# A minibinder at the strand edge of a bacterial YbjN domain-containing protein

Target, a YbjN domain-containing protein: MPGSASVKDEVTTLSAEMLRRFCEANDYSYSSDKDGNVRLSFDYSEERDSVLKVRIDRSGKAESILWIRVTSDRRYDADRLDEVLGAINEYHIEKRWPKVYAEVKGKAILITCETQLDVAMGIHQALLDETIGRALSSANTFHKWMFARNIPART

Starting binder: GVTEVEAPGFLVTVQIKQKGDKYFVETDVDYIENGKPEHLFIYTRKDTLAEAEKRKRKNIRKAKFLRELYIAGRFQSKLDLDDSFFAGDDDD

Here is the predicted structure of the unmutated complex.
């Protein structure tokens, strides 16, 4: 019988266990609730002047949509929205990943990088690991790039 | 070993696991809210056993605080158990 590698190559329904396997294989600190929603963070980095909060969820019908959101704690003033959106649009023109959006919350703007994958047909662990890894890496790259744009932060 | 902080309908367990040269503090929080069982698992990496034991002691202290809120009927997970409660830095 093949060893544990054959489990990583099987196409199965996306599960909470697969998300935990990703986190533990990478030795990440994380939390997981009863529905398998995963939370973790990347510590403050001067290159992006922020902490990144990561949410990895299974959403949609039958929990078949892998949903990865990476939100920076760096805030921008809401009155700079045009400048922020302009930077985000510039990034989207030049880069394949990720989807980036700005949300106005009161007087502040929060920026989130998002990756979604519909895996209703199933997914194997290796593709899941690659997808999450790319989502996290590309989000970190965006947040560093955004900081380098020198748009003044709120507080 | 495994340390338990418990009351009727409330259980927190804290233990340390070693994986290679790293230590992981595993904290499981189980409670009843709005008539439904809820669960939160926290997995915290530490580079040394001493750091992991310090986090375990802190998580036990935090769990005892949560137990008191739970017994008093004042526990609300949205307020008292956010994703930073057990994950926060030890240096408060």
């Amino acid at each position: 019988m093949p060893g544990s590698a054959s489990v990583k190559d099987e196409v199965t329904t996306l599960s909470a266990e697969m998300l935990r396997r990703f986190c533990e294989a990478n030795d990440y600190s994380y939390s997981s609730d009863k529905d398998g929603n995963v939370r973790l963070s990347f510590d403050y980095s001067e290159e992006r002047d922020s902490v990144l909060k990561v949410r990895i969820d299974r959403s949609g019908k039958a929990e078949s949509i892998l949903w990865i959101r990476v939100t920076s704690d760096r805030r921008y003033d809401a009155d700079r929205l045009d400048e922020v959106l302009g930077a985000i649009n510039e990034y989207h023109i030049e880069k394949r990943w990720p989807k980036v959006y700005a949300e106005v919350k009161g007087k502040a703007i929060l920026i989130t990088c998002e990756t979604q994958l519909d895996v209703a047909m199933g997914i194997h662990q290796a593709l899941l690991d690659e997808t999450i890894g790319r989502a996290l890496s590309s989000a970190n790259t965006f947040h560093k790039w955004m900081f380098a744009r020198n748009i003044p932060a709120r507080t | 070993g495994v340390t338990e902080v418990e009351a009727p309908g409330f259980l927190v367990t804290v233990q340390i696991k070693q994986k290679g040269d790293k230590y992981f503090v595993e904290t499981d929080v189980d409670y009843i809210e709005n008539g439904k069982p809820e669960h939160l698992f926290i997995y915290t990496r530490k580079d040394t056993l001493a750091e992991a034991e310090k986090r375990k002691r802190k998580n036990i202290r935090k769990a005892k605080f949560l137990r008191e809120l739970y017994i008093a009927g004042r526990f609300q997970s949205k307020l008292d158990l956010d994703d930073s409660f057990f994950a926060g830095d030890d240096d408060d």

In the starting complex, the binder's fourth strand ran alongside a target strand, with binder His39, Phe41 and Tyr43 forming backbone hydrogen bonds to target Lys34, Ser32 and Tyr30, respectively. At one end, binder Lys19, Phe24 and Arg45 gathered around target Asp27. At the other, binder Glu38 formed a salt bridge with target Lys34.

All structures and binding changes here were computed predictions, not measurements. Each design was built on and compared with the best one so far, called the reference, which was initially the starting binder.

## The paired strand and its neighbours

The binder was modified through H39S and F41Q, and its predicted affinity fell sharply. Besides pairing through their backbones, binder His39 had rested against target Lys34 and Phe41 against target Tyr30. The variant could not be placed reliably on the target. Losing the aromatic packing was a plausible cause, though neither substitution was tested alone.

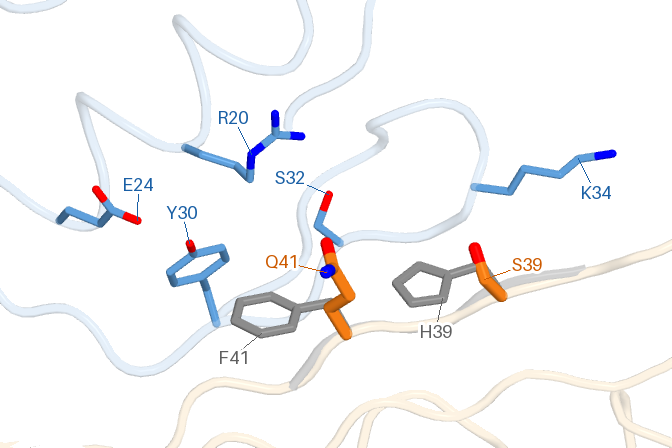
F41Q and H39S near target Tyr30, Ser32 and Lys34, with old side chains gray, new ones orange and target residues blue. These views use one predicted model apiece and draw its polar contacts as dashes; the text counts only contacts that most of the models share.

The design with E38D and F41I looked like a large step backward in predicted binding. Again, no dependable arrangement of the complex emerged. The shorter aspartate may have struggled to reach target Lys34, while isoleucine, although hydrophobic and suited to strands, offered no flat ring to target Tyr30.

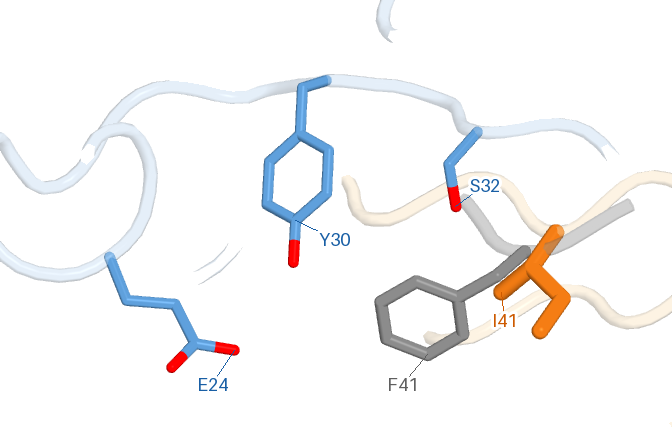
F41I beside target Glu24, Tyr30 and Ser32.

The variant carrying Y43R and F85L was predicted to associate more readily than the reference, and it became the new reference. Binder Arg43 kept the tyrosine's backbone pairing with target Tyr30 and its packing against Glu24 and Tyr30, and added a salt bridge to Glu24. Arginine can do both because its long stem ends in a positive charge. Binder position 85 made no lasting target contact with either side chain, so Y43R seemed the likelier contributor.

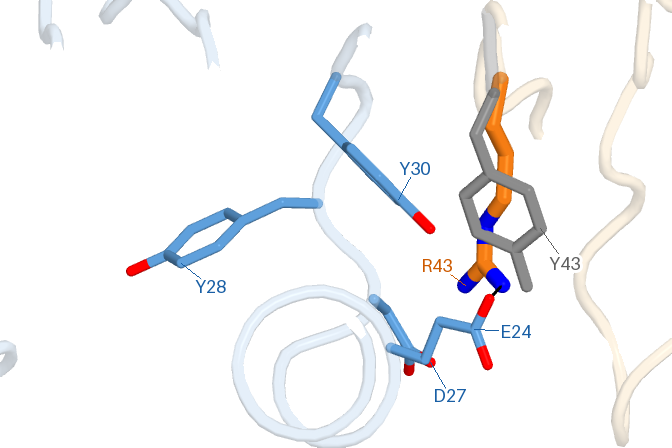
Y43R among target Glu24, Asp27, Tyr28 and Tyr30.

Predicted binding, given K22R and H39E, dropped. Binder Arg22 preserved the lysine's salt bridge to target Asp27, and Glu39 preserved the histidine's contacts with target Lys34. Binder Ile42 gained packing against target Ser31, but binder Glu38 lost its hold on Lys34, perhaps disturbed by the new acid next door.

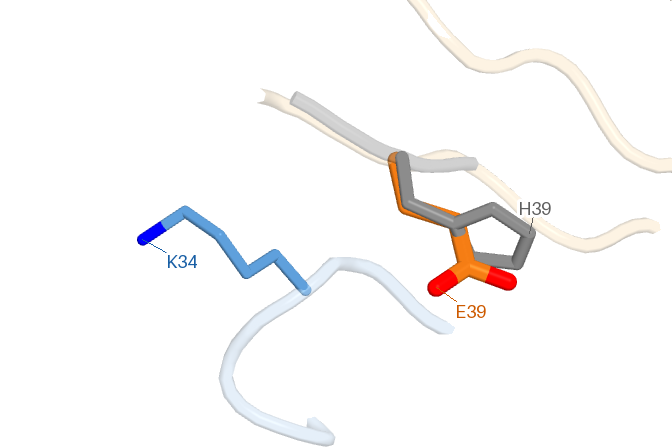
H39E next to target Lys34.

With F24L and E38D, the modelled association seemed to deteriorate greatly. Binder Leu24 lost the contact that phenylalanine had made with target Asp27. Binder Asp38 still touched target Lys34, but without the salt bridge. Either loss might have mattered, and new packing of binder Ile42 against target Ser31 evidently did not compensate.

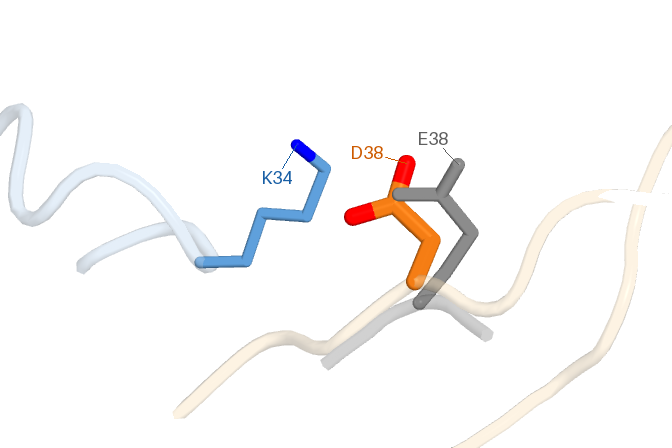
E38D next to target Lys34.

The binder was next altered through F24W and I42T, and its computed affinity fell. Binder Trp24 reached target Tyr28 as well as Asp27, while Thr42, like isoleucine, only grazed the target strand. Despite some new contacts elsewhere, binder Arg43 lost its salt bridge to target Glu24, and binder Arg45 stopped packing against Asp27. The larger ring may have crowded its neighbours.

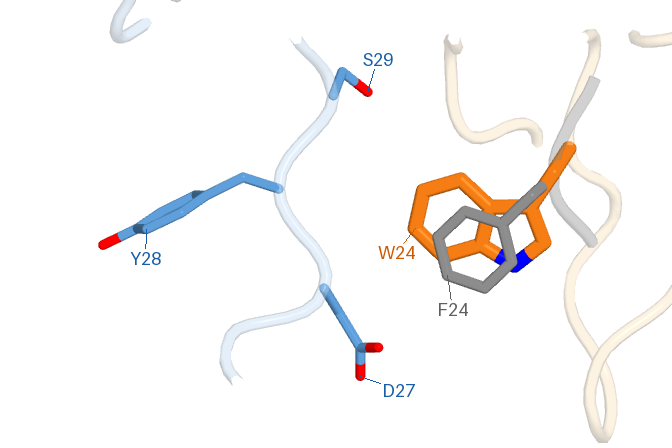
F24W beside target Asp27, Tyr28 and Ser29.

The E38Q and F41R design looked, frankly, like a major setback in predicted binding. It yielded no trustworthy complex from which to read new contacts. Glutamine removed the charge facing target Lys34, and arginine replaced the ring lying against target Tyr30, adding to the suspicion that binder Phe41 was hard to replace.

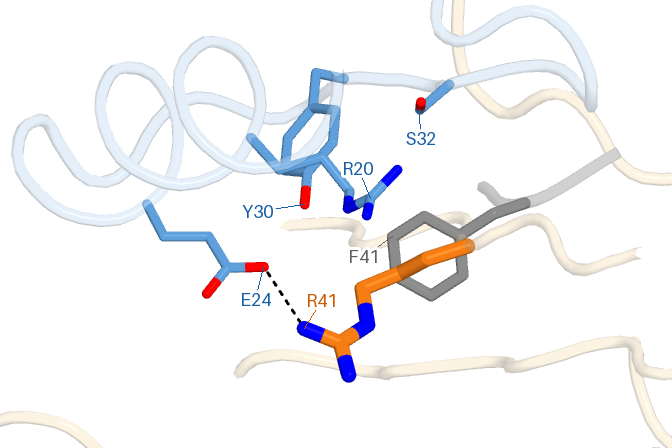
F41R among target Arg20, Glu24, Tyr30 and Ser32.

## The strand's flanks and the binder's loops

The variant with E38D and D83T was predicted to associate about as readily as the reference, which was retained. Binder Asp38 again touched target Lys34 without a salt bridge, and binder position 83 stayed at the fringe, near target Ser31. That salt bridge therefore seemed dispensable, pointing to F41I and F24L as the likelier causes of the earlier losses involving E38D.

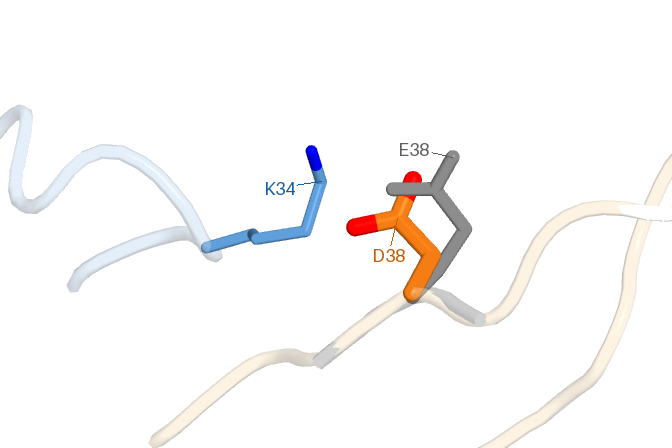
E38D and target Lys34.

Modelled binding, given K19L and F41H, dropped steeply. Binder Lys19 had formed a salt bridge with target Asp27 and a hydrogen bond to the backbone of target Glu24; leucine could supply neither. Binder His41 retained the phenylalanine's contacts with target Tyr30 and Ser32. The visible loss was thus at position 19, although the more polar ring might also have contributed.

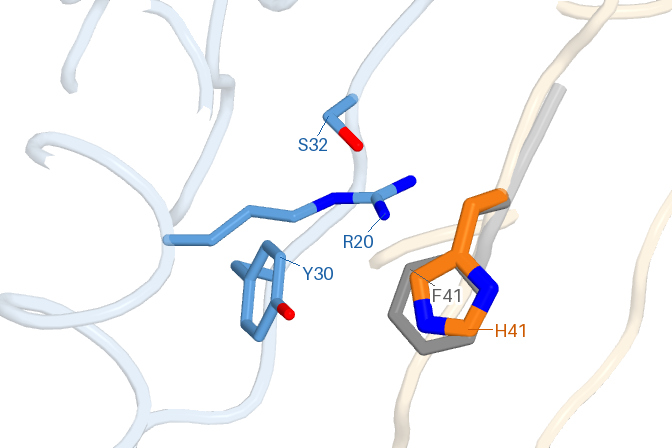
F41H near target Arg20, Tyr30 and Ser32.

With R74K and D92N, the predicted association improved, and both substitutions entered the reference. Binder position 74 stayed out of the interface. The terminal Asp92 had made no stable contact, but Asn92 settled against target Tyr28, Ser29 and Phe42, hydrogen-bonded to the backbones of Ser29 and Ser41, and paired its own backbone with Ser41 and Asp43. Binder Asp91 also engaged target Ser41 and Phe42. Unlike aspartate, asparagine has a neutral side chain that donates hydrogen bonds, which probably helped the tail dock on this acidic surface.

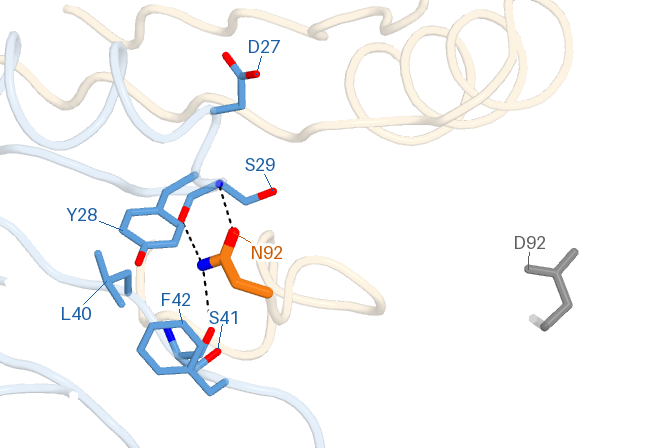
D92N near target Tyr28, Ser29, Ser41 and Phe42, with the old binder laid onto the new pose.

The binder was changed through L40Q and N92I, and its expected affinity fell. Binder Ile92 lost the asparagine's hydrogen bonds and merely brushed target Leu40 and Ser41, while binder Asp91 lost its bond to Ser41. Binder Gln40 packed against target Asp33 and Lys34, and that lysine exchanged its contacts with binder His39 for a salt bridge to binder Glu33. The loosened tail seemed the likelier cost.

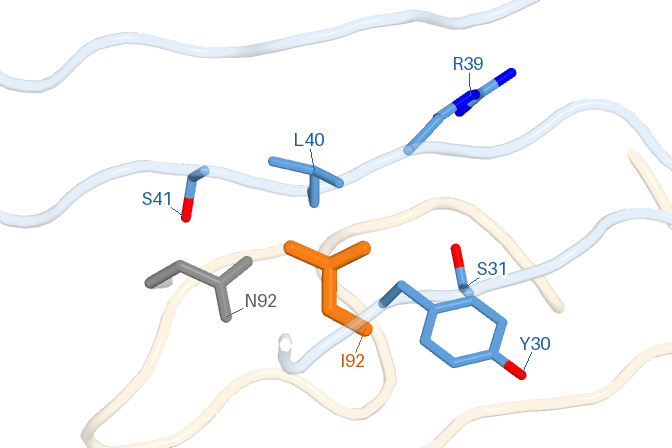
N92I near target Arg39, Leu40 and Ser41, with the old binder overlaid on the new pose.

The K19M and E38Q design looked like a step backward in computed binding. Binder Gln38 lay against target Lys34 much as glutamate had, but Met19 gave up the lysine's bonds to target Glu24 and Asp27. Methionine has a similar length, which suggested that the charged tip was what counted.

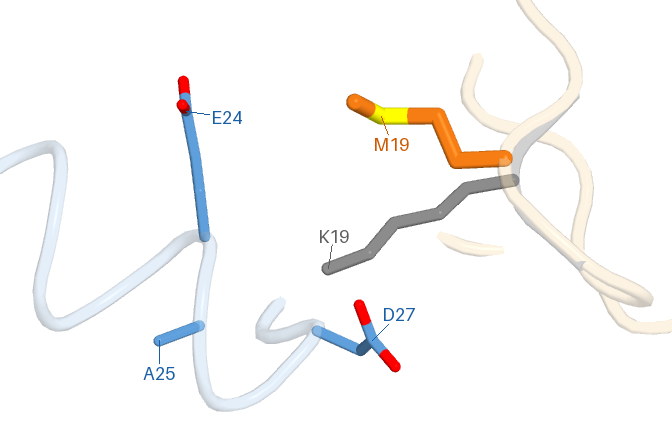
K19M beside target Glu24, Ala25 and Asp27.

The variant bearing R43L and N92L was predicted to associate far less readily than the reference. Binder Leu43 held on to target Tyr30 but lost Glu24 and the hydrogen bond to the Tyr28 backbone. The binder shifted, and its Leu92 lay against target Phe42, Leu136 and Asn140 without the asparagine's hydrogen bonds. New contacts, including a salt bridge from binder Asp83 to target Lys53, apparently could not offset these losses.

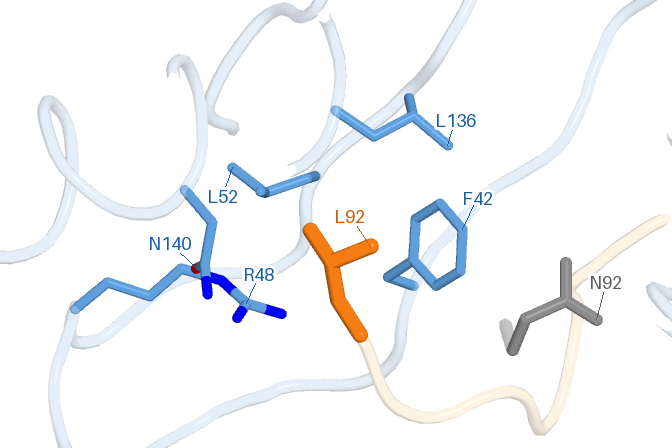
N92L near target Phe42, Leu136 and Asn140, with the old binder superimposed on the new pose.

## Along the edge from target Asp27 to Lys34

Predicted binding, given R45K and F65A, stayed about level, and neither substitution was kept. Binder Lys45 preserved the backbone hydrogen bond to target Ser29 but lost the arginine's contacts with Asp27, suggesting that those added little. Binder position 65, in a helix, had no persistent target contact before or after.

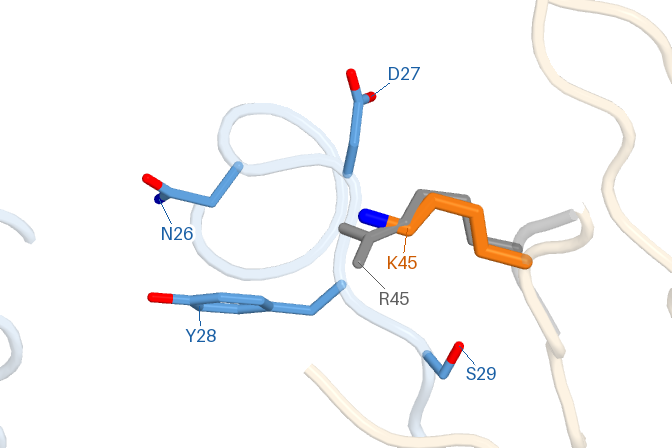
R45K beside target Asn26, Asp27, Tyr28 and Ser29.

With L40E and T44I, the modelled association seemed to improve, and this design became the reference. Binder Leu40 had only skimmed the target strand, whereas Glu40 packed against target Asp33 and Lys34. As with Gln40 earlier, Lys34 left binder His39 and formed a salt bridge with binder Glu33. Extra negative charge may have suited that lysine. Binder Ile44, like threonine, hardly met target Ser29, so the contacts did not explain any contribution it made.

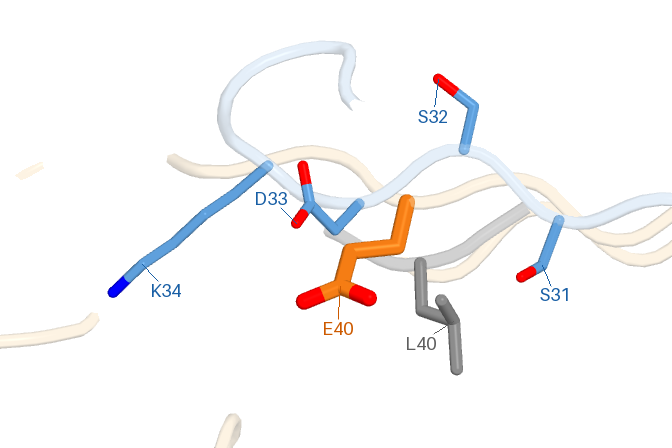
L40E alongside target Ser31, Ser32, Asp33 and Lys34.

The binder was modified through R43Y and R45H, and its predicted affinity fell. Both positions kept their backbone hydrogen bonds, but binder Tyr43 lost the packing against target Glu24, and His45 lost the contacts with target Asp27. Since Lys45 had shed the same contacts at little apparent cost, the return to tyrosine was the stronger suspect.

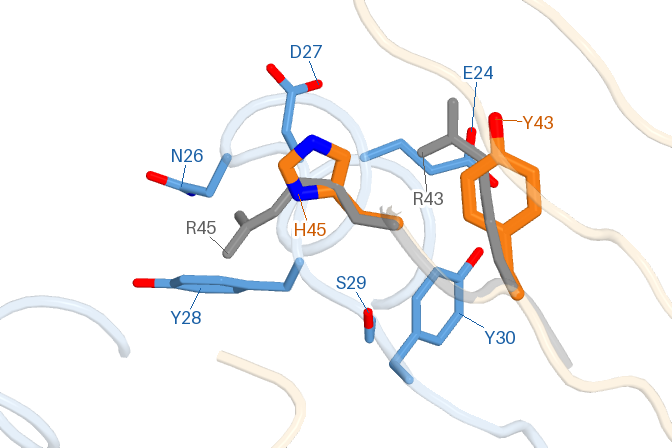
R43Y and R45H near target Glu24, Asp27, Ser29 and Tyr30.

The K19Y and I42L design looked like a setback in modelled binding. Binder Leu42 sat more closely against target Ser31 than isoleucine had, but Tyr19 lost the lysine's contacts with target Glu24 and Asp27. As with leucine and methionine there, the missing charge was a likely explanation.

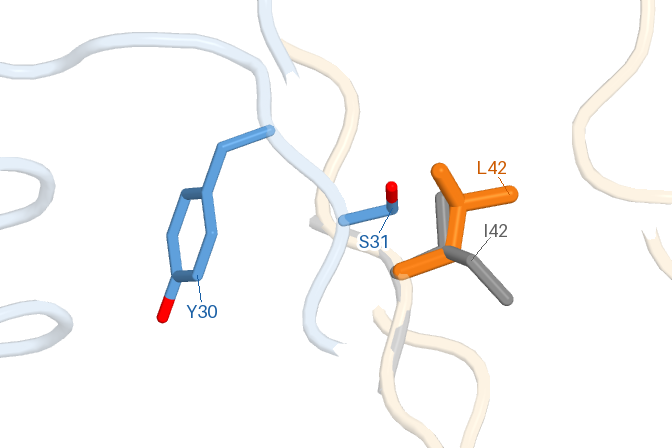
I42L beside target Tyr30 and Ser31.

## The whole interface

The best design carried L40E, Y43R, T44I, R74K, F85L and D92N. It was predicted to bind far better than the starting binder, and its interface was modelled with confidence.

Final binder: GVTEVEAPGFLVTVQIKQKGDKYFVETDVDYIENGKPEHEFIRIRKDTLAEAEKRKRKNIRKAKFLRELYIAGKFQSKLDLDDSLFAGDDDN

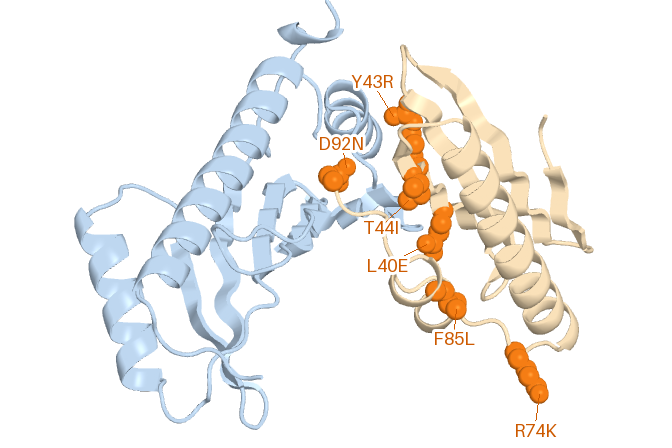
The final complex, with the target pale blue, the binder pale orange and side chains that differ from the start as orange spheres.

The predictions favored a binder strand paired with the target's edge, with Phe41 against target Tyr30 and Arg43 spanning target Tyr30 and Glu24. Around target Asp27, they favored the positive charge of binder Lys19 and the ring of Phe24. They also favored acidic binder residues near target Lys34, including Glu33 and Glu40, and a hydrogen-bonding amide at binder position 92 to fasten the tail by target Ser29 and Ser41. Binder positions 38 and 45 appeared to tolerate conservative changes.

Because substitutions came in pairs, these preferences remained inferences. The predictions argued against removing the charge at binder position 19 or 43, replacing Phe41, shrinking or enlarging Phe24, and placing a hydrophobic side chain at position 92.